Side-chain swaps in a nanobody against 8-oxo-dGTP diphosphatase

The target, 8-oxo-dGTP diphosphatase from Clostridiaceae: MDRLIETIRRSSIQKVAAICYIVKYGKTLMLDRVKEPFSGYLVAPGGKKENNEDILSCIKREMYEETGIDIKEPELKVVTTEIGPDNYNWILYIFICDKFTGEVKESNEGKLVWVDIDRLDEERLNKIDKDLLPYVFSNKKYLIYLSYDEQKNCTIESIEELNL

The starting nanobody, numbered sequentially like the target: QVQLVESGGGLVQAGGTLKLSCAASGSISNIVMMAWYRQAPGKQRELVASIILGRRISYADSVKGRFTISKDNAENTLYLRMNSLKPEDTAVYYCKALLLRSSKFRNYWGQGTQVTVSS

Structure prediction before any mutation:
Amino acid sequence: MDRLIETIRRSSIQKVAAICYIVKYGKTLMLDRVKEPFSGYLVAPGGKKENNEDILSCIKREMYEETGIDIKEPELKVVTTEIGPDNYNWILYIFICDKFTGEVKESNEGKLVWVDIDRLDEERLNKIDKDLLPYVFSNKKYLIYLSYDEQKNCTIESIEELNL
Amino acid sequence: QVQLVESGGGLVQAGGTLKLSCAASGSISNIVMMAWYRQAPGKQRELVASIILGRRISYADSVKGRFTISKDNAENTLYLRMNSLKPEDTAVYYCKALLLRSSKFRNYWGQGTQVTVSS
Repeated sequence: MDRLIETIRRSSIQKVAAICYIVKYGKTLMLDRVKEPFSGYLVAPGGKKENNEDILSCIKREMYEETGIDIKEPELKVVTTEIGPDNYNWILYIFICDKFTGEVKESNEGKLVWVDIDRLDEERLNKIDKDLLPYVFSNKKYLIYLSYDEQKNCTIESIEELNL
Repeated sequence: QVQLVESGGGLVQAGGTLKLSCAASGSISNIVMMAWYRQAPGKQRELVASIILGRRISYADSVKGRFTISKDNAENTLYLRMNSLKPEDTAVYYCKALLLRSSKFRNYWGQGTQVTVSS
């Protein structure tokens, strides 16, 4: 923890992103990516926050842009602080949402597919995305600190429950 | 170890009502989803209704408006109230609990209860 905090303080640039697990009918909407670095992997839709927007506006905009869906009342589940080599410094907001309108449209980022939640840990997700599932799919909210090494291996440095 | 026991199935005339129950026992912490599935002869098992994280409810289009899923947290019992039953609803109905333990999803199923809807 202390070493992670010191690394964060030395970084001059911190980026912010949001993703959302849209859930319906025992399924969640995933993007089967065609672009590197995660070509062939399933990821929850989302993207980088722009300047001059708040995080709720960000996730709503990203969902519409990537999926064609207008989400309502997304629920924050996990906030990560992520550091790694080459000034990798991110905050990721992870939401769940079951209220939405519109129909899924095709994406230039990859193919959108509805995946059974009960098989999500068996799907082609990045290891860290799989390791975070217990914190996303829970009745609690978490702040999670992550570090990456030079081989892009991720370590969960700490997990703190948020009492919101 | 989780055990699920369904009850409430039976024979009913079209347009009738049934209420299915699923009593859950054992180590039931960290439930991600509880759900009802059904399997008609010669068909694959399909999701009928689900509750994700205790409050996020969804239904198959074929039962929306006719079926109601609910859960009694004090008794750890999942319900399915089925109104306006049709012959097409004839199936074995299964209760399912999805738990997340040690970062792995664990599926638990009941033995099923037969629902038969006559014309």

All structures and binding changes here are computed predictions, and none has been checked by experiment.

1. The first mutant swaps the binder's phenylalanine 105 to leucine. This CDR3 ring rests against target Ile117, Leu120, Asp121 and Leu133, with a backbone hydrogen bond to Asp121. The mutant ranks worse than its parent, the starting design. Leucine keeps that bond and reaches target Asp118 and Arg119, but leaves Ile117 and Leu133, so lost hydrophobic contact is a plausible cost.

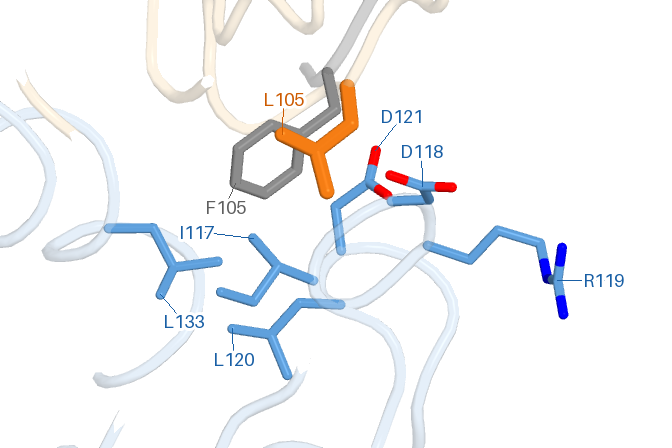
Phenylalanine 105 to leucine beside target Ile117, Leu120, Asp121 and Leu133, with the old side chain gray, the new one orange and target residues blue. Throughout, dashed lines are the polar contacts of just the one model drawn; the text goes by what most predictions agree on, which may be fewer bonds.

2. Serine 103 goes to tyrosine and phenylalanine 105 to serine. The binder's Ser103 only grazes target Asp121, Asp131 and Pro134, while Phe105 covers the hydrophobic patch nearby. The pair ranks far worse, and no reliable complex emerges. Stripping the ring from 105 is a likely cause, though the two swaps are not separated.

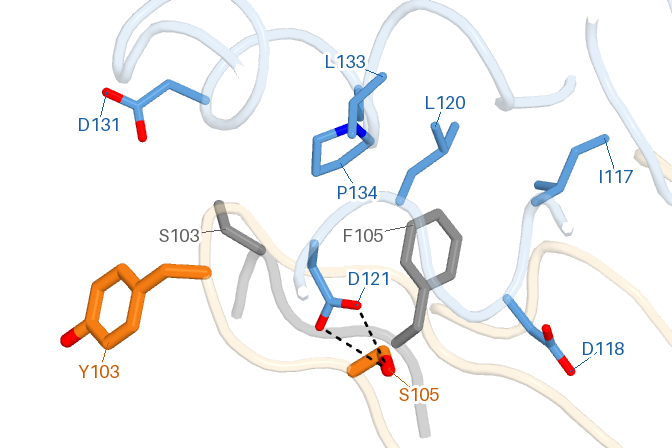
Serine 103 to tyrosine and phenylalanine 105 to serine near target Leu120, Asp121, Leu133 and Pro134.

3. In CDR2, arginine 55 goes to lysine, arginine 56 to phenylalanine and serine 58 to asparagine. Both arginines form salt bridges with target Glu75, Arg56 also meets Asp98 and Ile96, and Ser58 hydrogen-bonds to the target's Tyr25 backbone. The mutant ranks about level, and the parent stays. Lys55 and Asn58 preserve their predecessors' bonds, while Phe56 lies against target Val23, Glu75, Ile96 and Asp98. Added packing may offset its lost salt bridges.

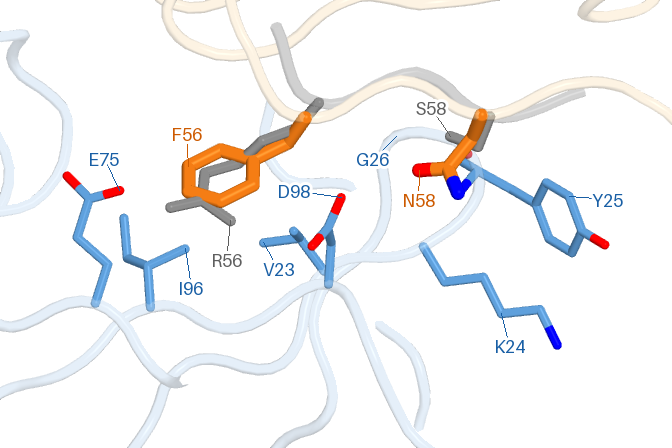
Arginine 56 to phenylalanine and serine 58 to asparagine among target Val23, Tyr25, Glu75, Ile96 and Asp98.

4. Arginine 56 goes to tyrosine, replacing the side chain that bridges target Glu75 and Asp98 and leans on Ile96. This mutant is expected to be a stronger binder and becomes the parent. Tyr56 contacts target Val23, Ile96 and Asp98 and hydrogen-bonds to Glu75. A ring with a hydroxyl probably suits this mixed surface by covering nonpolar side chains while still offering the acid a partner.

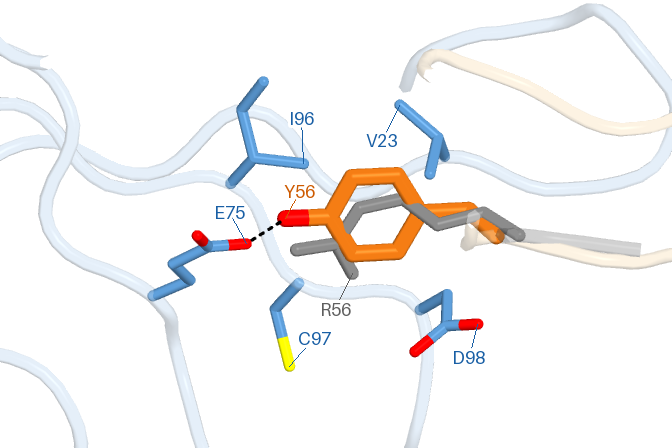
Arginine 56 to tyrosine beside target Val23, Glu75, Ile96 and Asp98.

5. Methionine 33 goes to asparagine, leucine 53 to tryptophan and serine 103 to methionine. In the parent, CDR1's Met33 brushes target Gly26, CDR2's Leu53 sits against Phe137 and Ser138, and Ser103 hydrogen-bonds to the target's Lys130 backbone. The result ranks far worse, with no dependable binding pose. Tryptophan may be too bulky at 53, but any of the three could be responsible.

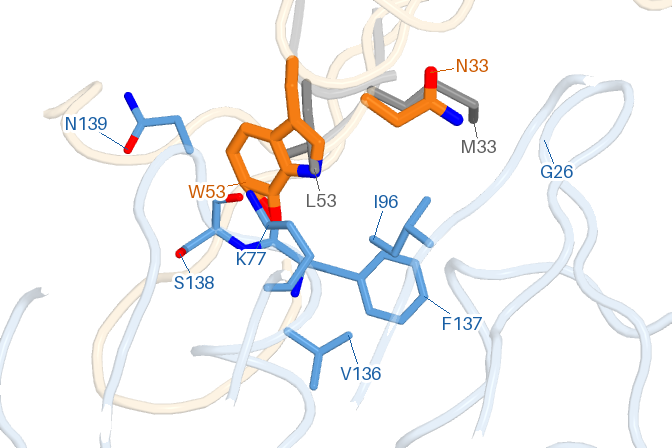
Methionine 33 to asparagine and leucine 53 to tryptophan near target Gly26, Phe137 and Ser138.

6. Phenylalanine 105, now touching target Ile117, Asp118, Leu120 and Asp121, goes to tyrosine. A weaker binder is expected. Tyrosine keeps the same neighbors and the backbone bond to Asp121, so the contacts do not explain the drop. Its hydroxyl may shed water without finding a new partner.

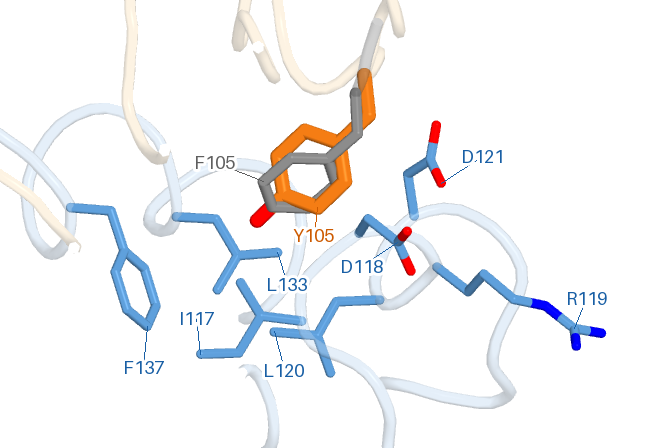
Phenylalanine 105 to tyrosine beside target Ile117, Asp118, Leu120 and Asp121.

7. Isoleucine 52 in CDR2 goes to leucine, and leucine 100 in CDR3 to phenylalanine. The first touches target Val23, the second Leu133 and Pro134. The mutant ranks better, and both swaps pass into the new parent. Leu52 adds target Ile117, while Phe100 holds only Pro134, and a few contacts elsewhere disappear. Aromatic rings often stack well on proline, which could help here, but neither swap can be credited alone.

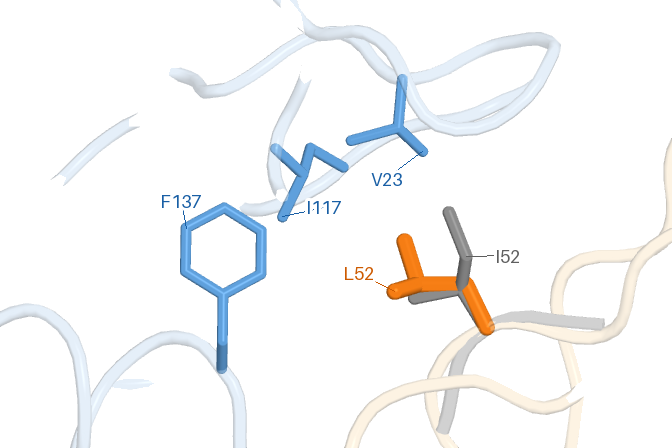
Isoleucine 52 to leucine beside target Val23, Ile117 and Phe137.

8. Tyrosine 56 goes to glycine and phenylalanine 100 back to leucine. The tyrosine bonds to target Glu75 and covers Ile96 and Asp98, and the phenylalanine rests on Pro134. This mutant ranks far worse and cannot be placed confidently on the target. Earlier parents tolerate Leu100, so suspicion falls mainly on glycine, which removes the side chain at 56 and may loosen CDR2.

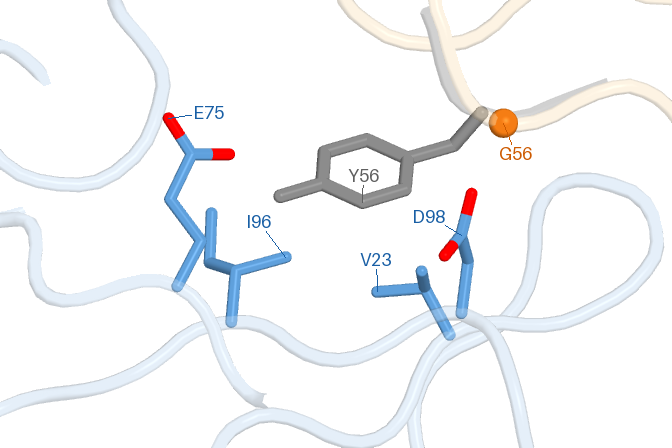
Tyrosine 56 to glycine near target Val23, Glu75, Ile96 and Asp98.

9. Leucine 53, against target Phe137 and Ser138, goes to methionine, and arginine 55, paired with target Glu75, goes to glutamate. The mutant is expected to bind more weakly. Met53 retains both neighbors and adds target Ile96, whereas Glu55 puts a negative charge beside Glu75. Trading attraction for repulsion is the likelier cause, although methionine is not tested alone.

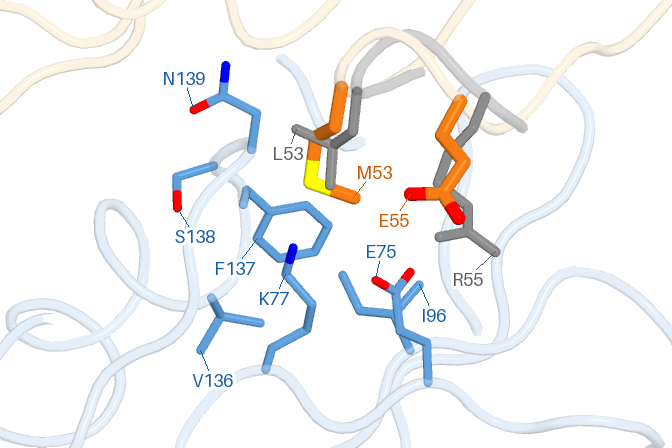
Leucine 53 to methionine and arginine 55 to glutamate near target Glu75, Ile96, Phe137 and Ser138.

10. Asparagine 107, a CDR3 residue that touches and hydrogen-bonds to target Asp118, goes to leucine. The ranking is essentially unchanged, and the parent is kept. Leucine maintains the contact without the bond, while the binder's Leu52 and Leu98 pick up target Phe137 and Ile117, respectively. The bond seems dispensable, or else these gains compensate.

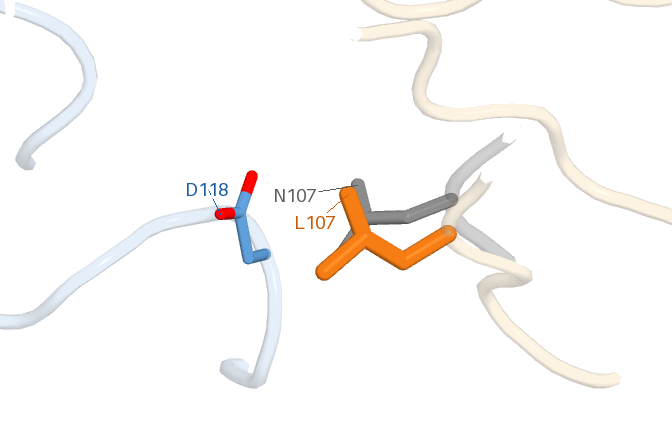
Asparagine 107 to leucine beside target Asp118.

11. Leucine 53 goes to glutamine and tyrosine 56 to asparagine. Between them, the old residues cover target Phe137, Ser138, Ile96 and Asp98 and bond to Glu75. A much weaker binder is expected, and the prediction settles on no convincing complex. Placing polar amides at both positions probably removes too much of CDR2's nonpolar surface.

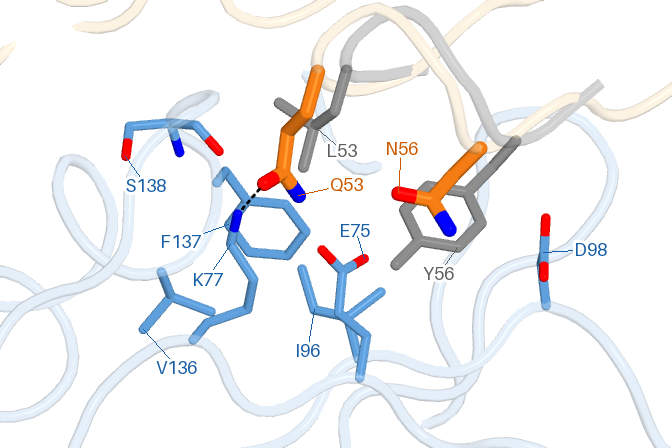
Leucine 53 to glutamine and tyrosine 56 to asparagine near target Glu75, Ile96, Asp98 and Phe137.

12. Leucine 53, still against target Phe137 and Ser138, goes to asparagine. The mutant ranks worse. Asn53 keeps both contacts and adds a hydrogen bond to the Ser138 backbone, while the binder's Asn107 loses its bond to target Asp118. The new bond apparently does not repay the cost of putting a polar group beside Phe137.

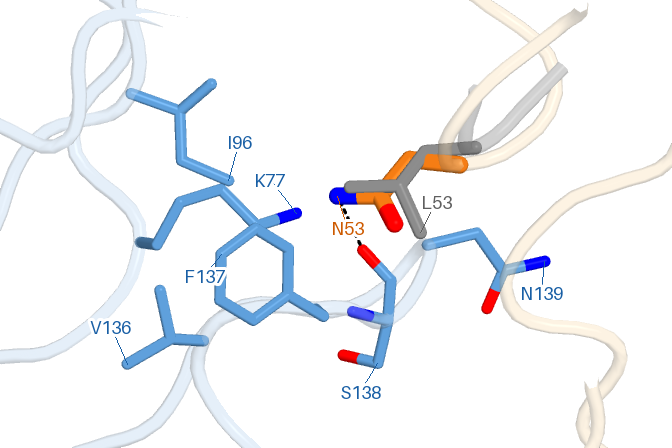
Leucine 53 to asparagine beside target Phe137 and Ser138.

13. Arginine 55 goes to lysine, serine 103 to glycine and phenylalanine 105 to leucine. In the parent, Arg55 pairs with target Glu75, Ser103 skims Asp121, and Phe105 touches Asp118, Asp121 and Leu133. The combination ranks better and becomes the parent. Lys55 keeps the salt bridge and packs against Glu75, Gly103 makes little contact, and Leu105 meets target Arg119, Leu120 and Asp121 with the backbone bond intact. The binder's Val32 and Leu52 also gain target Phe137, and its Leu98 gains Ile117. Leu105 alone ranks worse in the first mutant, so its effect may depend on its surroundings, perhaps Phe100 or a more flexible loop, or the other swaps may outweigh it.

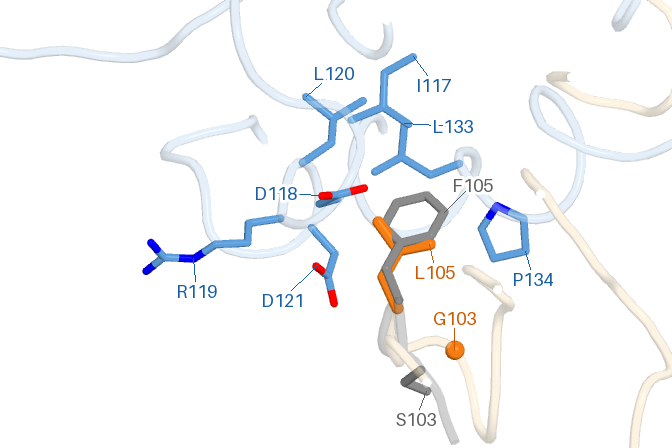
Serine 103 to glycine and phenylalanine 105 to leucine near target Arg119, Leu120, Asp121 and Pro134.

14. Glycine 103, in only glancing contact with target Asp121 and Pro134, goes to tyrosine. The mutant ranks about the same and is not carried forward. Tyr103 spreads over target Asp131, Pro134 and Tyr135 and hydrogen-bonds to the last, while the binder's Leu52 loses target Phe137. Extra contact at this peripheral position seems to bring little, and glycine is evidently not essential.

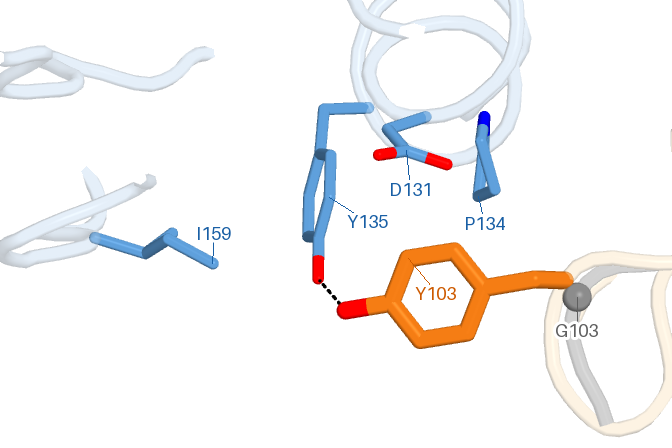
Glycine 103 to tyrosine beside target Asp131, Pro134 and Tyr135.

15. Leucine 52, which touches target Val23, Ile117 and Phe137, goes back to isoleucine. No real change in binding is expected, and the parent stands. Isoleucine reaches only Val23, so the other two contacts appear to matter little. This suggests that Phe100 supplied the seventh mutant's gain, though the background now differs.

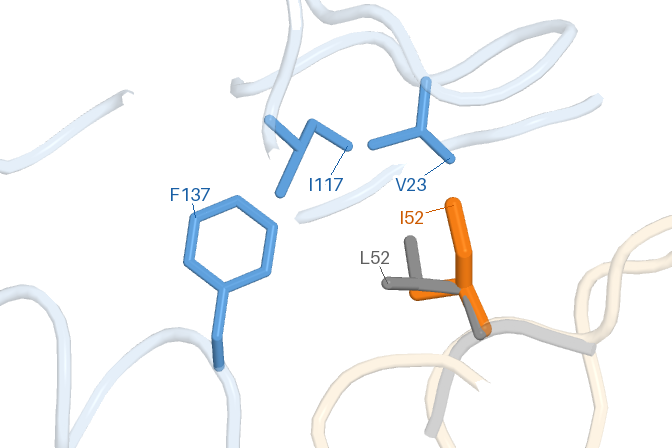
Leucine 52 to isoleucine beside target Val23, Ile117 and Phe137.

16. Lysine 96, a CDR3 residue salt-bridged to target Asp118, goes to arginine. The mutant ranks worse. Arg96 keeps the bridge and adds packing on Asp118, but the binder's Asn107 loses its bond to that residue's backbone. The larger charged group may crowd the site, since losing an Asn107 bond is tolerated in the tenth mutant.

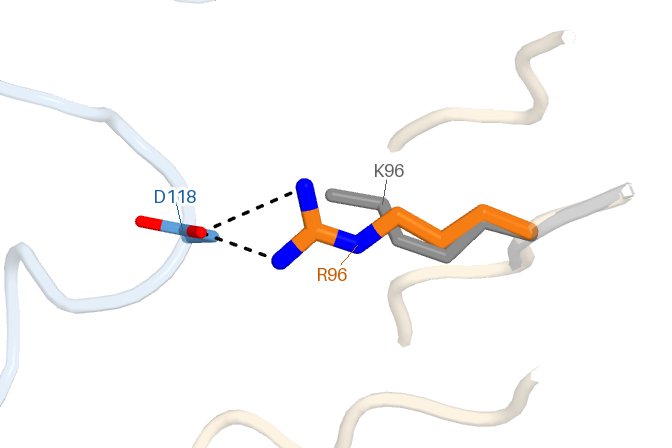
Lysine 96 to arginine beside target Asp118.

The best design is the thirteenth mutant, which has a confidently predicted interface and ranks far better than the start. It carries Leu52, Lys55, Tyr56, Phe100, Gly103 and Leu105: QVQLVESGGGLVQAGGTLKLSCAASGSISNIVMMAWYRQAPGKQRELVASILLGKYISYADSVKGRFTISKDNAENTLYLRMNSLKPEDTAVYYCKALLFRSGKLRNYWGQGTQVTVSS

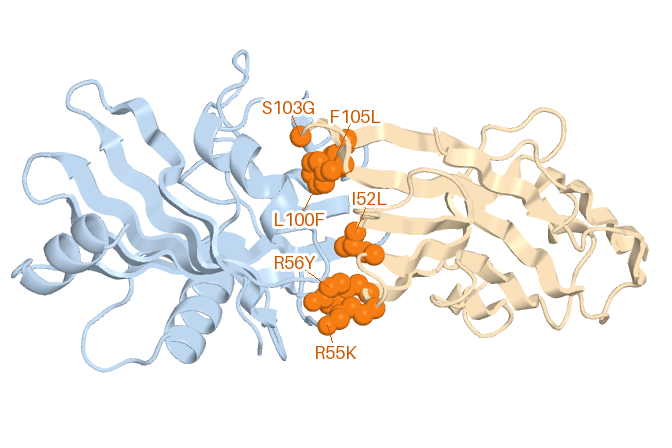
The whole final complex, with the target pale blue, the binder pale orange and side chains that differ from the start as orange spheres.

The predictions favor a binder that combines nonpolar packing with well-placed positive charges. In CDR2, they favor leucine or isoleucine at 52 against target Val23, leucine at 53 against Phe137, lysine or arginine at 55 facing Glu75, and tyrosine at 56 covering Ile96 while bonding to Glu75. In CDR3, they favor lysine at 96 for target Asp118, probably phenylalanine at 100 on Pro134, and a hydrophobic residue at 105 beside Leu120 and Asp121, where leucine is favored only alongside other swaps. The binder's Leu47, Ser58 and Ala60 around target Tyr25, Val32 on Phe137 and Leu98 on Ile117 complete the interface, though their importance is not tested individually.

Positions 103 and 107 look permissive. The clearest things to avoid are asparagine at 53, arginine at 96 and tyrosine at 105, each of which ranks worse on its own. Evidence from combined swaps also argues against an acid at 55, glutamine or tryptophan at 53, and small side chains at 56 or 105.